# Fitting a nanobody to a Nocardioides sigma factor

Our target is a sigma factor from Nocardioides, one of the proteins that direct bacterial RNA polymerase to promoters. The sequence here may represent just one domain.

Target sequence: MTTTPPRPTVVPDALDDTLAHLVQRASVGDLEAFGELYDATAGPVYGLALDVLGDADLACEVVREAFAELWAYAPSWTPAHGPAAAWIVATTHRLAVAHVRTHGTAVPAGPSNAAPVLDGLDPDEQHAVRLVYFGGRTVSQVAHSTGTSDGVVAGRLGSALRAIRDAARRDDVA

Starting nanobody, a 114-residue VHH: QVQLVETGGGLVQPGGSLRLSCTASGFTISNYFMTWYRQAPGKQRELVAVIGSSGSLTNYTDSVRGRFTISRDNTKNMVYLQMNSLKPEDTAVYYCNVLWGDSWGQGTQVTVSS

This is the structural model for those sequences.
Amino acid sequence: MTTTPPRPTVVPDALDDTLAHLVQRASVGDLEAFGELYDATAGPVYGLALDVLGDADLACEVVREAFAELWAYAPSWTPAHGPAAAWIVATTHRLAVAHVRTHGTAVPAGPSNAAPVLDGLDPDEQHAVRLVYFGGRTVSQVAHSTGTSDGVVAGRLGSALRAIRDAARRDDVA
Amino acid sequence: QVQLVETGGGLVQPGGSLRLSCTASGFTISNYFMTWYRQAPGKQRELVAVIGSSGSLTNYTDSVRGRFTISRDNTKNMVYLQMNSLKPEDTAVYYCNVLWGDSWGQGTQVTVSS
């Protein structure tokens, strides 16, 4: 079964300008901007994935893959490619559809360019990414639930994101 | 119980100023982008301003840029809209919401008239 991408939602110009600004800052390594991008878009990303998949666990996996991919490939995105919201939606939809075609089984890393890097993170980095991006939780909520500080959780996320970007650069060169 | 309550509206002359407040209860705004929207009679609700979760990133629709300032105080769980140089075109009910929120409060009426 093949699904058609949803129509782009009309996003006010000022909001799309804000998302584009965050993507451009993330492209040059600004982790704070990426965190703001996550805060602004994680809800719609999860909602879209859930609408396509009908399964909360798979939708969380798509959120992880989408944000890893958005981070990894922000340097390749420009406003000339269209609105930032459209890129985020298209990335999410593509990843969600790939899971539908495999009928809910654990998807090998093939549909996401960032998935192999995610599997290679150390356990603490994987845990932080899983709790924040998959669970829709904030850094503070993860720190509280795991008995650690906001700074420690943020540091683990930063390390994971740097590793993801470094792997993406190696793939571009190879 | 999640609520966003808007206050601070009123009747003001052109060129005047108002400060709107939005009080959130039932959740903490710290990790949410917050927005102000407005709706004039017979028109669709339109975005006025957006503020990032830390408060450092803001943006505005063109018609209010330079006249309106959005701000937040995460410790008080509040969002504000300072509106200066008000024009009759700014007459509307003003609403605050989390970004992408689809539940709206009562709003606060702003009327700019001679």

The site is mostly helical. It includes the target's nonpolar Leu15, Leu22, Ala40 and Pro44, the acidic Glu36 and Asp39, and loop residues Val11 and Pro12. Numbering runs sequentially along each chain and follows no antibody scheme.

Every structure and binding effect we discuss is computed from modelled interfaces, and none is measured. Each step edits the working design, meaning the best nanobody so far, and is judged against it.

## 1. F33R

We begin in CDR1, where the binder's Phe33 rests against the target's Glu36, Asp39 and Ala40. F33R is predicted to weaken binding, so we keep phenylalanine. The variant has no reliable placement on the target. Arginine might seem suited to the nearby acids, but its charge probably cannot make up for the ring's broad surface.

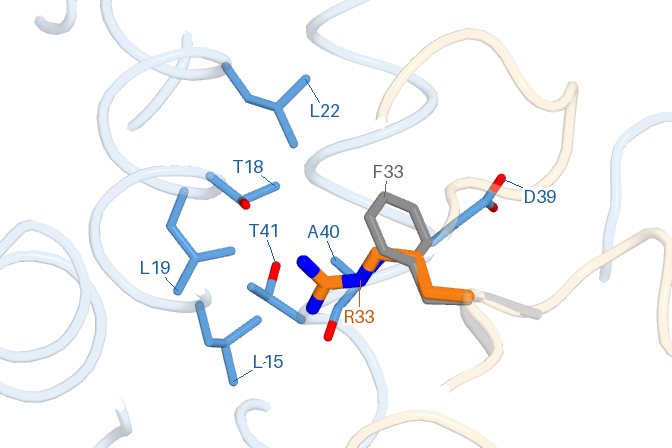
F33R overlaid on the earlier pose near target Leu22, Asp39 and Ala40, with the old side chain gray, the new one orange and target residues blue. These views use one predicted model apiece and draw its polar contacts as dashes; the text goes by what most predictions agree on, which may be fewer bonds.

## 2. F33V

F33V puts a small hydrophobic side chain in place of that same ring beside the target's Glu36, Asp39 and Ala40. This is predicted to destabilize the complex, and Phe33 stays. The binding geometry becomes uncertain. Hydrophobicity alone seems insufficient, perhaps because valine cannot reach as far.

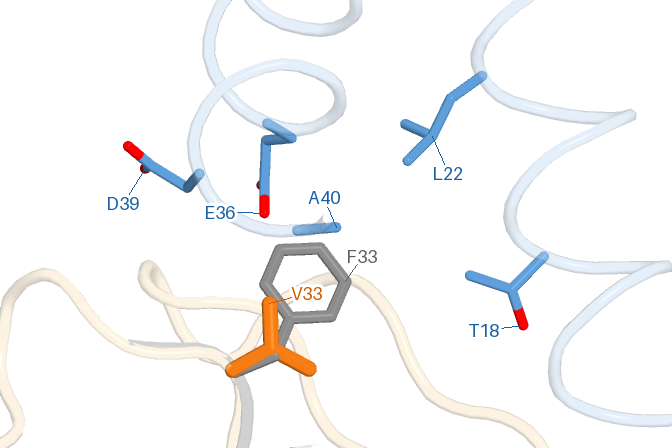
F33V overlaid on the earlier pose near target Glu36, Asp39 and Ala40.

## 3. W100T

In CDR3, Trp100 touches the target's Val11, Leu15 and Pro44 and hydrogen-bonds to the backbone of Ala40. With W100T, binding is predicted to weaken, and we retain tryptophan. No dependable pose emerges. Threonine is likely too small to cover the nonpolar patch while reaching that backbone.

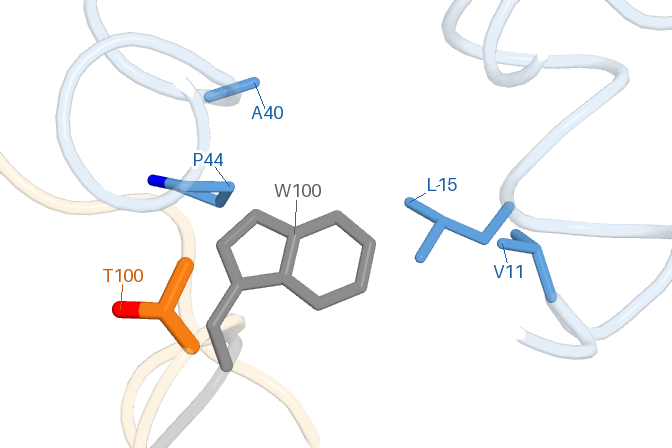
W100T overlaid on the earlier pose near target Val11, Leu15, Ala40 and Pro44.

## 4. N31K and Y32K

Now we pair N31K with Y32K in CDR1. Asn31 only grazes the target's Asp39 and Thr138, and Tyr32 has no consistent partner. The pair is predicted to strengthen binding, and both lysines enter the working design.

Lys31 forms a salt bridge with the target's Asp39, while Lys32 makes no lasting contact. Positive charge plausibly suits this acidic surface, though we cannot divide the credit between the edits.

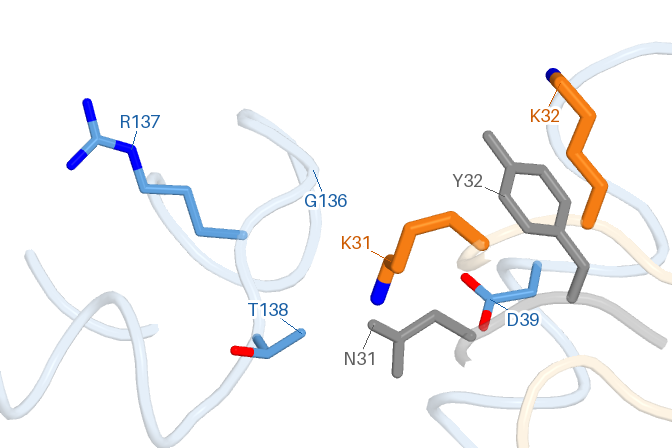
N31K and Y32K with target Asp39, Gly136, Arg137 and Thr138.

## 5. L99D

Leu99, in CDR3, sits against the target's Leu15 and Ala40. L99D is predicted to destabilize the complex severely, so we set it aside. The model cannot place this variant with confidence. Burying a carboxylate against nonpolar residues would cost it its water and offer little in return.

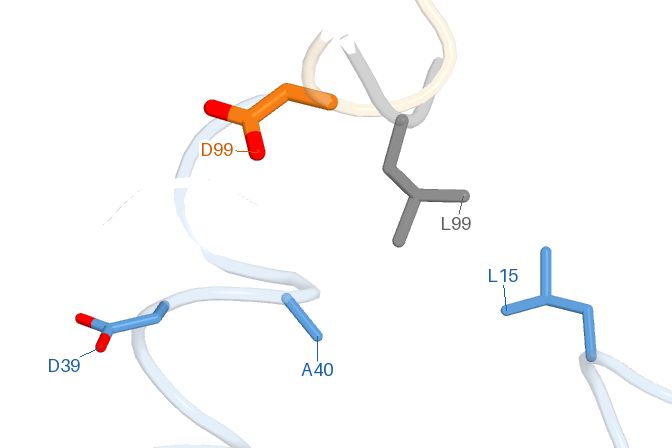
L99D overlaid on the earlier pose near target Leu15, Asp39 and Ala40.

## 6. F33I and W100I

F33I and W100I replace two aromatics together. Phe33 currently meets the target's Leu22, Glu36, Asp39 and Ala40, while Trp100 spans Val11, Leu15 and Pro44 and bonds to Ala40's backbone. Binding is predicted to weaken greatly, and both rings stay.

The pose is unresolved. We cannot apportion the loss, but it fits the earlier suggestion that smaller side chains serve both positions poorly.

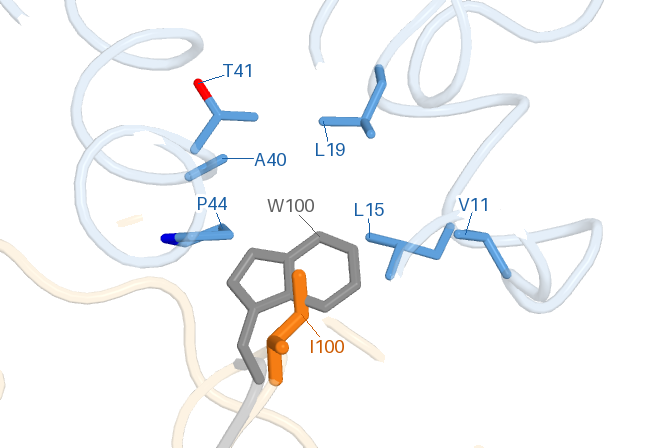
W100I overlaid on the earlier pose near target Val11, Leu15, Ala40 and Pro44.

## 7. L99Q

L99Q offers a neutral amide where Leu99 meets the target's Leu15 and Ala40. It is predicted to weaken binding sharply and is dropped. Again we have no trustworthy pose. Even without a charge, a polar group appears ill suited to this nonpolar spot.

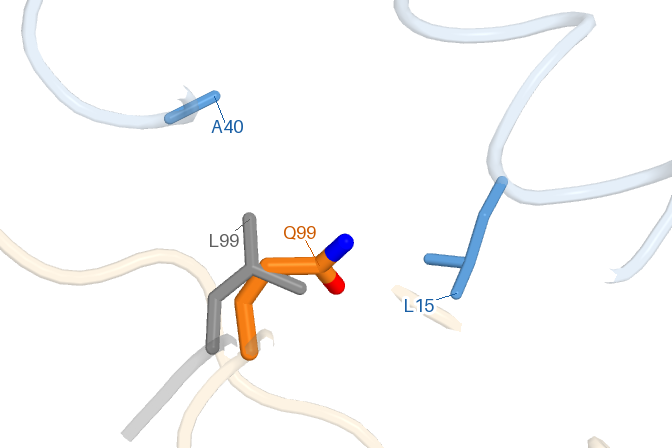
L99Q with target Leu15 and Ala40.

## 8. S53P and S54N

In CDR2, Ser53 touches and hydrogen-bonds to the target's Asp39, and Ser54 hydrogen-bonds to Glu36. Together, S53P and S54N are predicted to destabilize the complex greatly, so we keep the serines.

The docking becomes uncertain. Proline removes a hydroxyl and a backbone NH, and asparagine moves the hydrogen-bond donor outward. Either could spoil the fit to the acids.

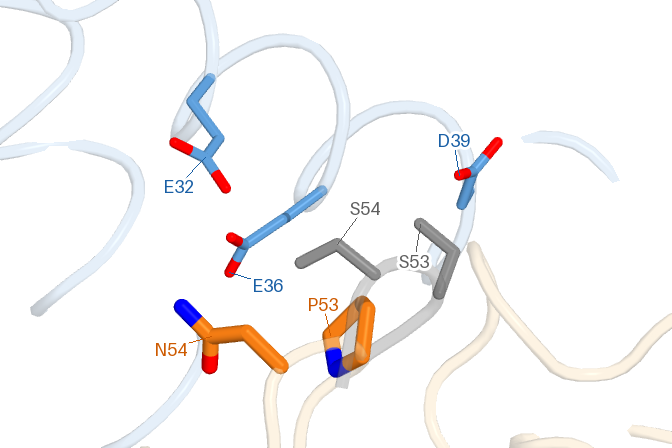
S53P and S54N with target Glu32, Glu36 and Asp39.

## 9. L99F

L99F brings an aromatic ring to Leu99's contact with the target's Leu15 and Ala40. The complex is predicted to lose a great deal of stability, and leucine remains. No convincing pose is found. Since phenylalanine is also hydrophobic, its size or shape is the likely problem.

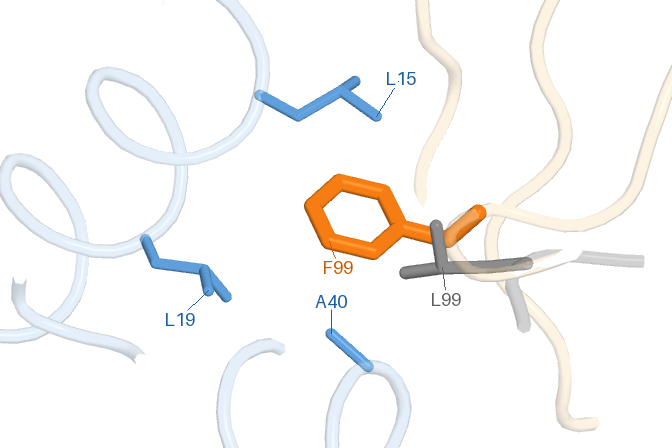
L99F with target Leu15, Leu19 and Ala40.

## 10. L57S

Leu57, in CDR2, leans on the target's Thr18 and Leu22. L57S is predicted to stabilize the complex, and we carry it forward.

Ser57 hydrogen-bonds to the target's Glu36. Elsewhere, the binder's Ser54 gains a backbone hydrogen bond to Glu36, and its Asn59 gains a hydrogen bond to the target's Asp17. A small hydroxyl side chain may let the loop settle around the glutamate, outweighing the lost packing.

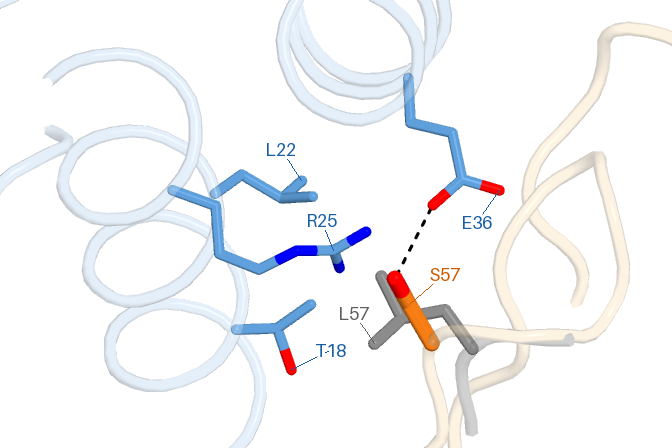
L57S with target Thr18, Leu22, Arg25 and Glu36.

## 11. S57A

S57A removes the hydroxyl that Ser57 presents to the target's Glu36. Binding is predicted to weaken substantially, so serine stays.

Ala57 only brushes the target's Thr18 and Glu36, the nanobody shifts, and its Asn59 loses the bond to Asp17. This suggests that serine's advantage depends on its hydroxyl, and that smallness is not enough.

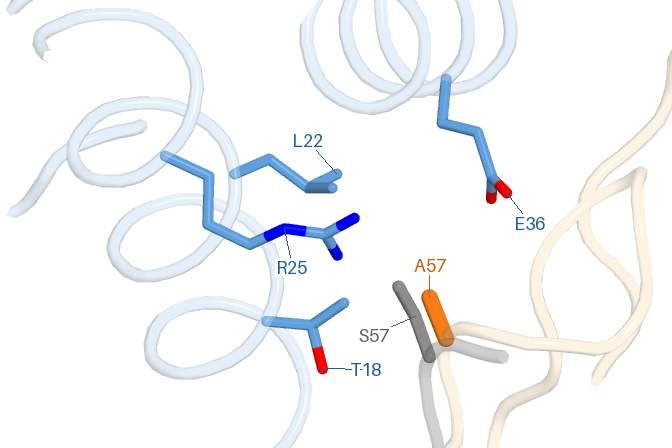
S57A with target Thr18, Leu22, Arg25 and Glu36.

## 12. L99I

L99I exchanges Leu99, still against the target's Leu15 and Ala40, for its isomer. This is predicted to strengthen binding, and Ile99 joins the working design.

Isoleucine keeps only the Leu15 contact, and the binder's Asn59 loses its bond to the target's Asp17. The contacts therefore do not explain the gain, although a similar size and nonpolar character may explain why isoleucine fits.

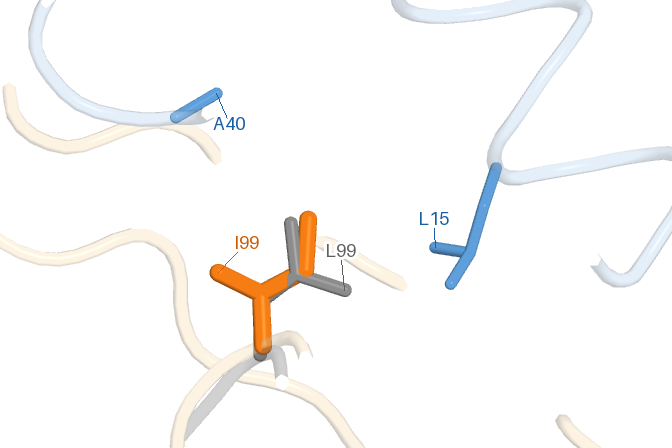
L99I with target Leu15 and Ala40.

## 13. S54A and N59Y

Here we combine S54A and N59Y in CDR2. Ser54 bonds to the target's Glu36 through side chain and backbone, while Asn59 touches Ala14 and hydrogen-bonds to its backbone. The pair is predicted to destabilize the complex markedly, and neither edit is kept.

We get no reliable pose. The missing hydroxyl, the bulky tyrosine or both could be responsible.

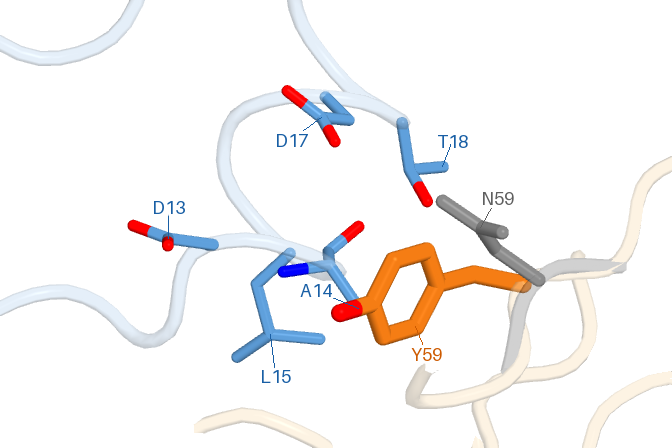
N59Y overlaid on the earlier pose near target Ala14, Asp17 and Thr18.

## 14. S56K and I99D

S56K changes a CDR2 serine that just skims the target's Glu32 and Glu36, and I99D replaces the isoleucine against Leu15. Binding is predicted to weaken drastically, so we discard the pair.

The variant's placement is uncertain. Aspartate at 99 was already costly alone, making it the likelier cause and leaving Lys56's effect unknown.

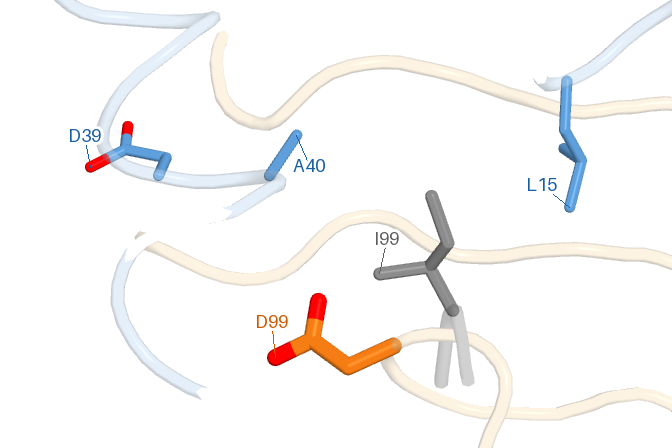
I99D overlaid on the earlier pose near target Leu15, Asp39 and Ala40.

## 15. F33R and I99T

F33R returns alongside I99T. Phe33 covers the target's Leu22, Glu36, Asp39 and Ala40, and Ile99 touches Leu15. These edits are predicted to destabilize the complex strongly, and the working design stands.

No clear binding mode emerges. Arginine was unfavorable before, and threonine may add a polar mismatch, though it has not been tested alone here.

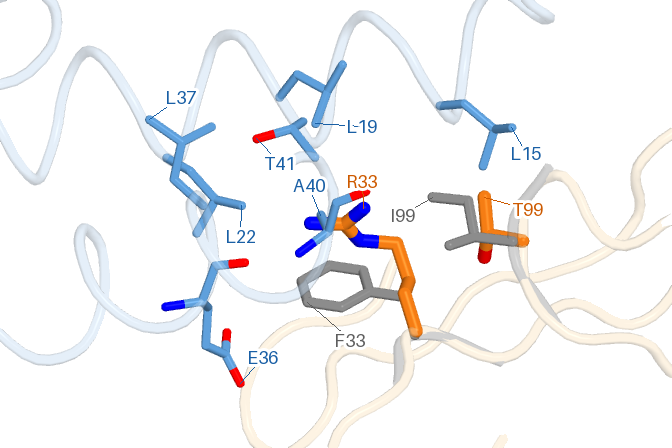
F33R and I99T overlaid on the earlier pose near target Leu15, Leu22, Glu36 and Ala40.

## 16. S57W

S57W puts an indole where Ser57 hydrogen-bonds to the target's Glu36. Binding is predicted to become much weaker, and we keep serine. The model settles on no dependable pose. Tryptophan gives up the hydroxyl and probably crowds a space that accommodated leucine.

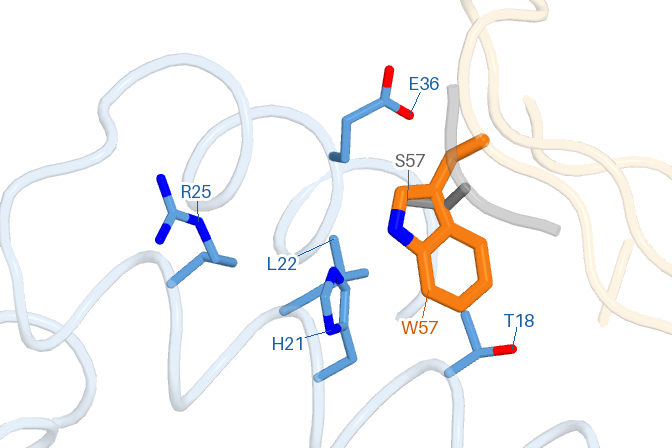
S57W overlaid on the earlier pose near target Thr18, Leu22, Arg25 and Glu36.

## 17. S53A and N59D

We next pair S53A with N59D. Ser53 hydrogen-bonds to the target's Asp39 and, through its backbone, to Glu36, while Asn59 bonds to Ala14's backbone. The complex is predicted to become far less stable, so both edits are dropped.

The pose is again uncertain. Each edit removes a side-chain donor, and aspartate may also repel the target's Asp17, but we cannot separate these effects.

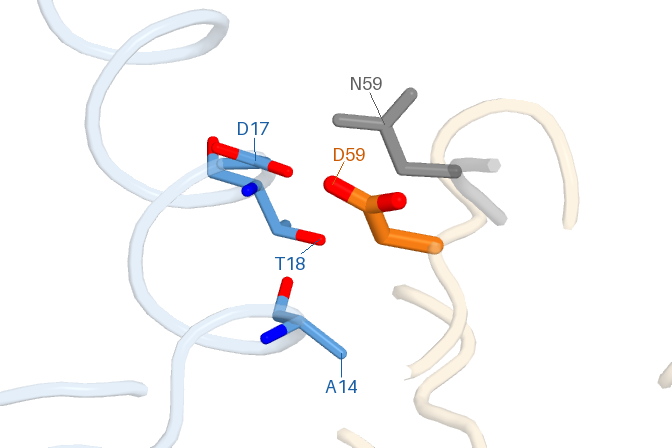
N59D with target Ala14, Asp17 and Thr18.

## 18. S56K and S57T

S56K now accompanies S57T. Ser56 lies at the fringe of the target's Glu32 and Glu36, and Ser57 hydrogen-bonds to Glu36. Together they are predicted to strengthen binding, and we adopt both.

Lys56 rests against the target's Glu32 and forms a salt bridge with it. Thr57 preserves the Glu36 bond, and the binder's Asn59 gains a hydrogen bond to Thr18. Adding a complementary charge while keeping the hydroxyl is a plausible explanation, though neither edit is isolated.

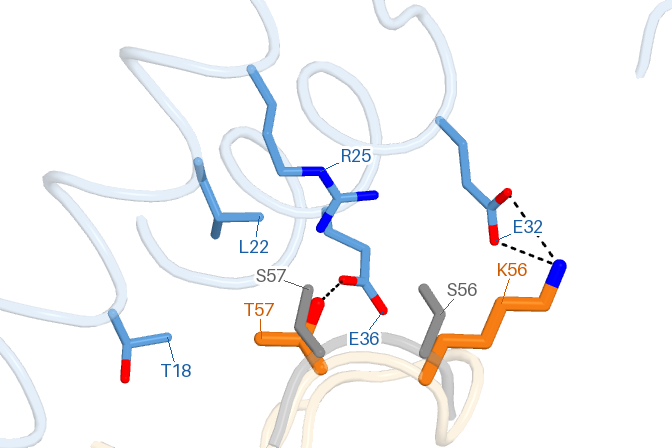
S56K and S57T with target Thr18, Leu22, Glu32 and Glu36.

## What this target wants from a binder

The best design overall comes from step 18 and carries N31K, Y32K, S56K, L57T and L99I. It is predicted to bind far more strongly than the starting nanobody, with a confidently modelled interface.

Final sequence: QVQLVETGGGLVQPGGSLRLSCTASGFTISKKFMTWYRQAPGKQRELVAVIGSSGKTTNYTDSVRGRFTISRDNTKNMVYLQMNSLKPEDTAVYYCNVIWGDSWGQGTQVTVSS

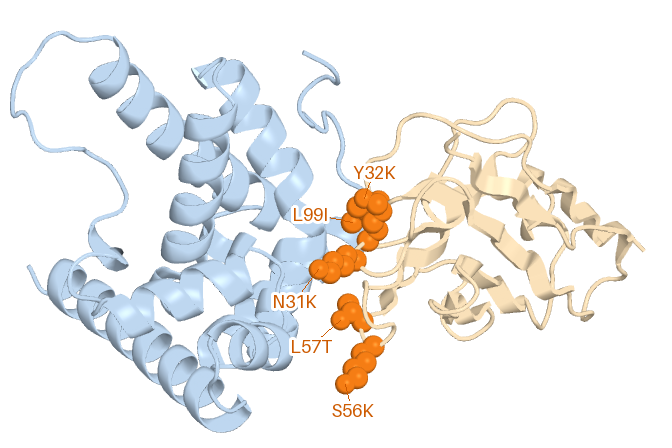
The whole final complex, with the target pale blue, the binder pale orange and side chains that differ from the start as orange spheres.

The predictions favor a nonpolar core with large aromatics at binder positions 33 and 100. Phe33 covers the target's Leu22, Glu36, Asp39 and Ala40. Trp100 meets Val11, Leu15, Leu19 and Pro44 and bonds to Ala40's backbone. Position 99 does best with a medium aliphatic side chain, isoleucine ahead of leucine, against the target's Leu15. The binder's Leu47 and Val50, never edited, also touch that leucine.

Beside this core, the predictions favor small hydrogen-bond donors in CDR2: Ser53, Ser54 and serine or threonine at 57 facing the target's Glu36 and Asp39, and Asn59 facing Ala14 and Thr18. The evidence is most direct at 57, since 53, 54 and 59 change only in pairs.

Lysines at the rim are also favored, again only in paired edits. The binder's Lys56 reaches the target's Glu32, while Lys31 ends up bonded to the backbone of Gly136 instead of Asp39.

The predictions argue against shrinking either aromatic, putting arginine at 33, placing polar or aromatic side chains at 99, and replacing the hydroxyl at 57 with a nonpolar or bulky group.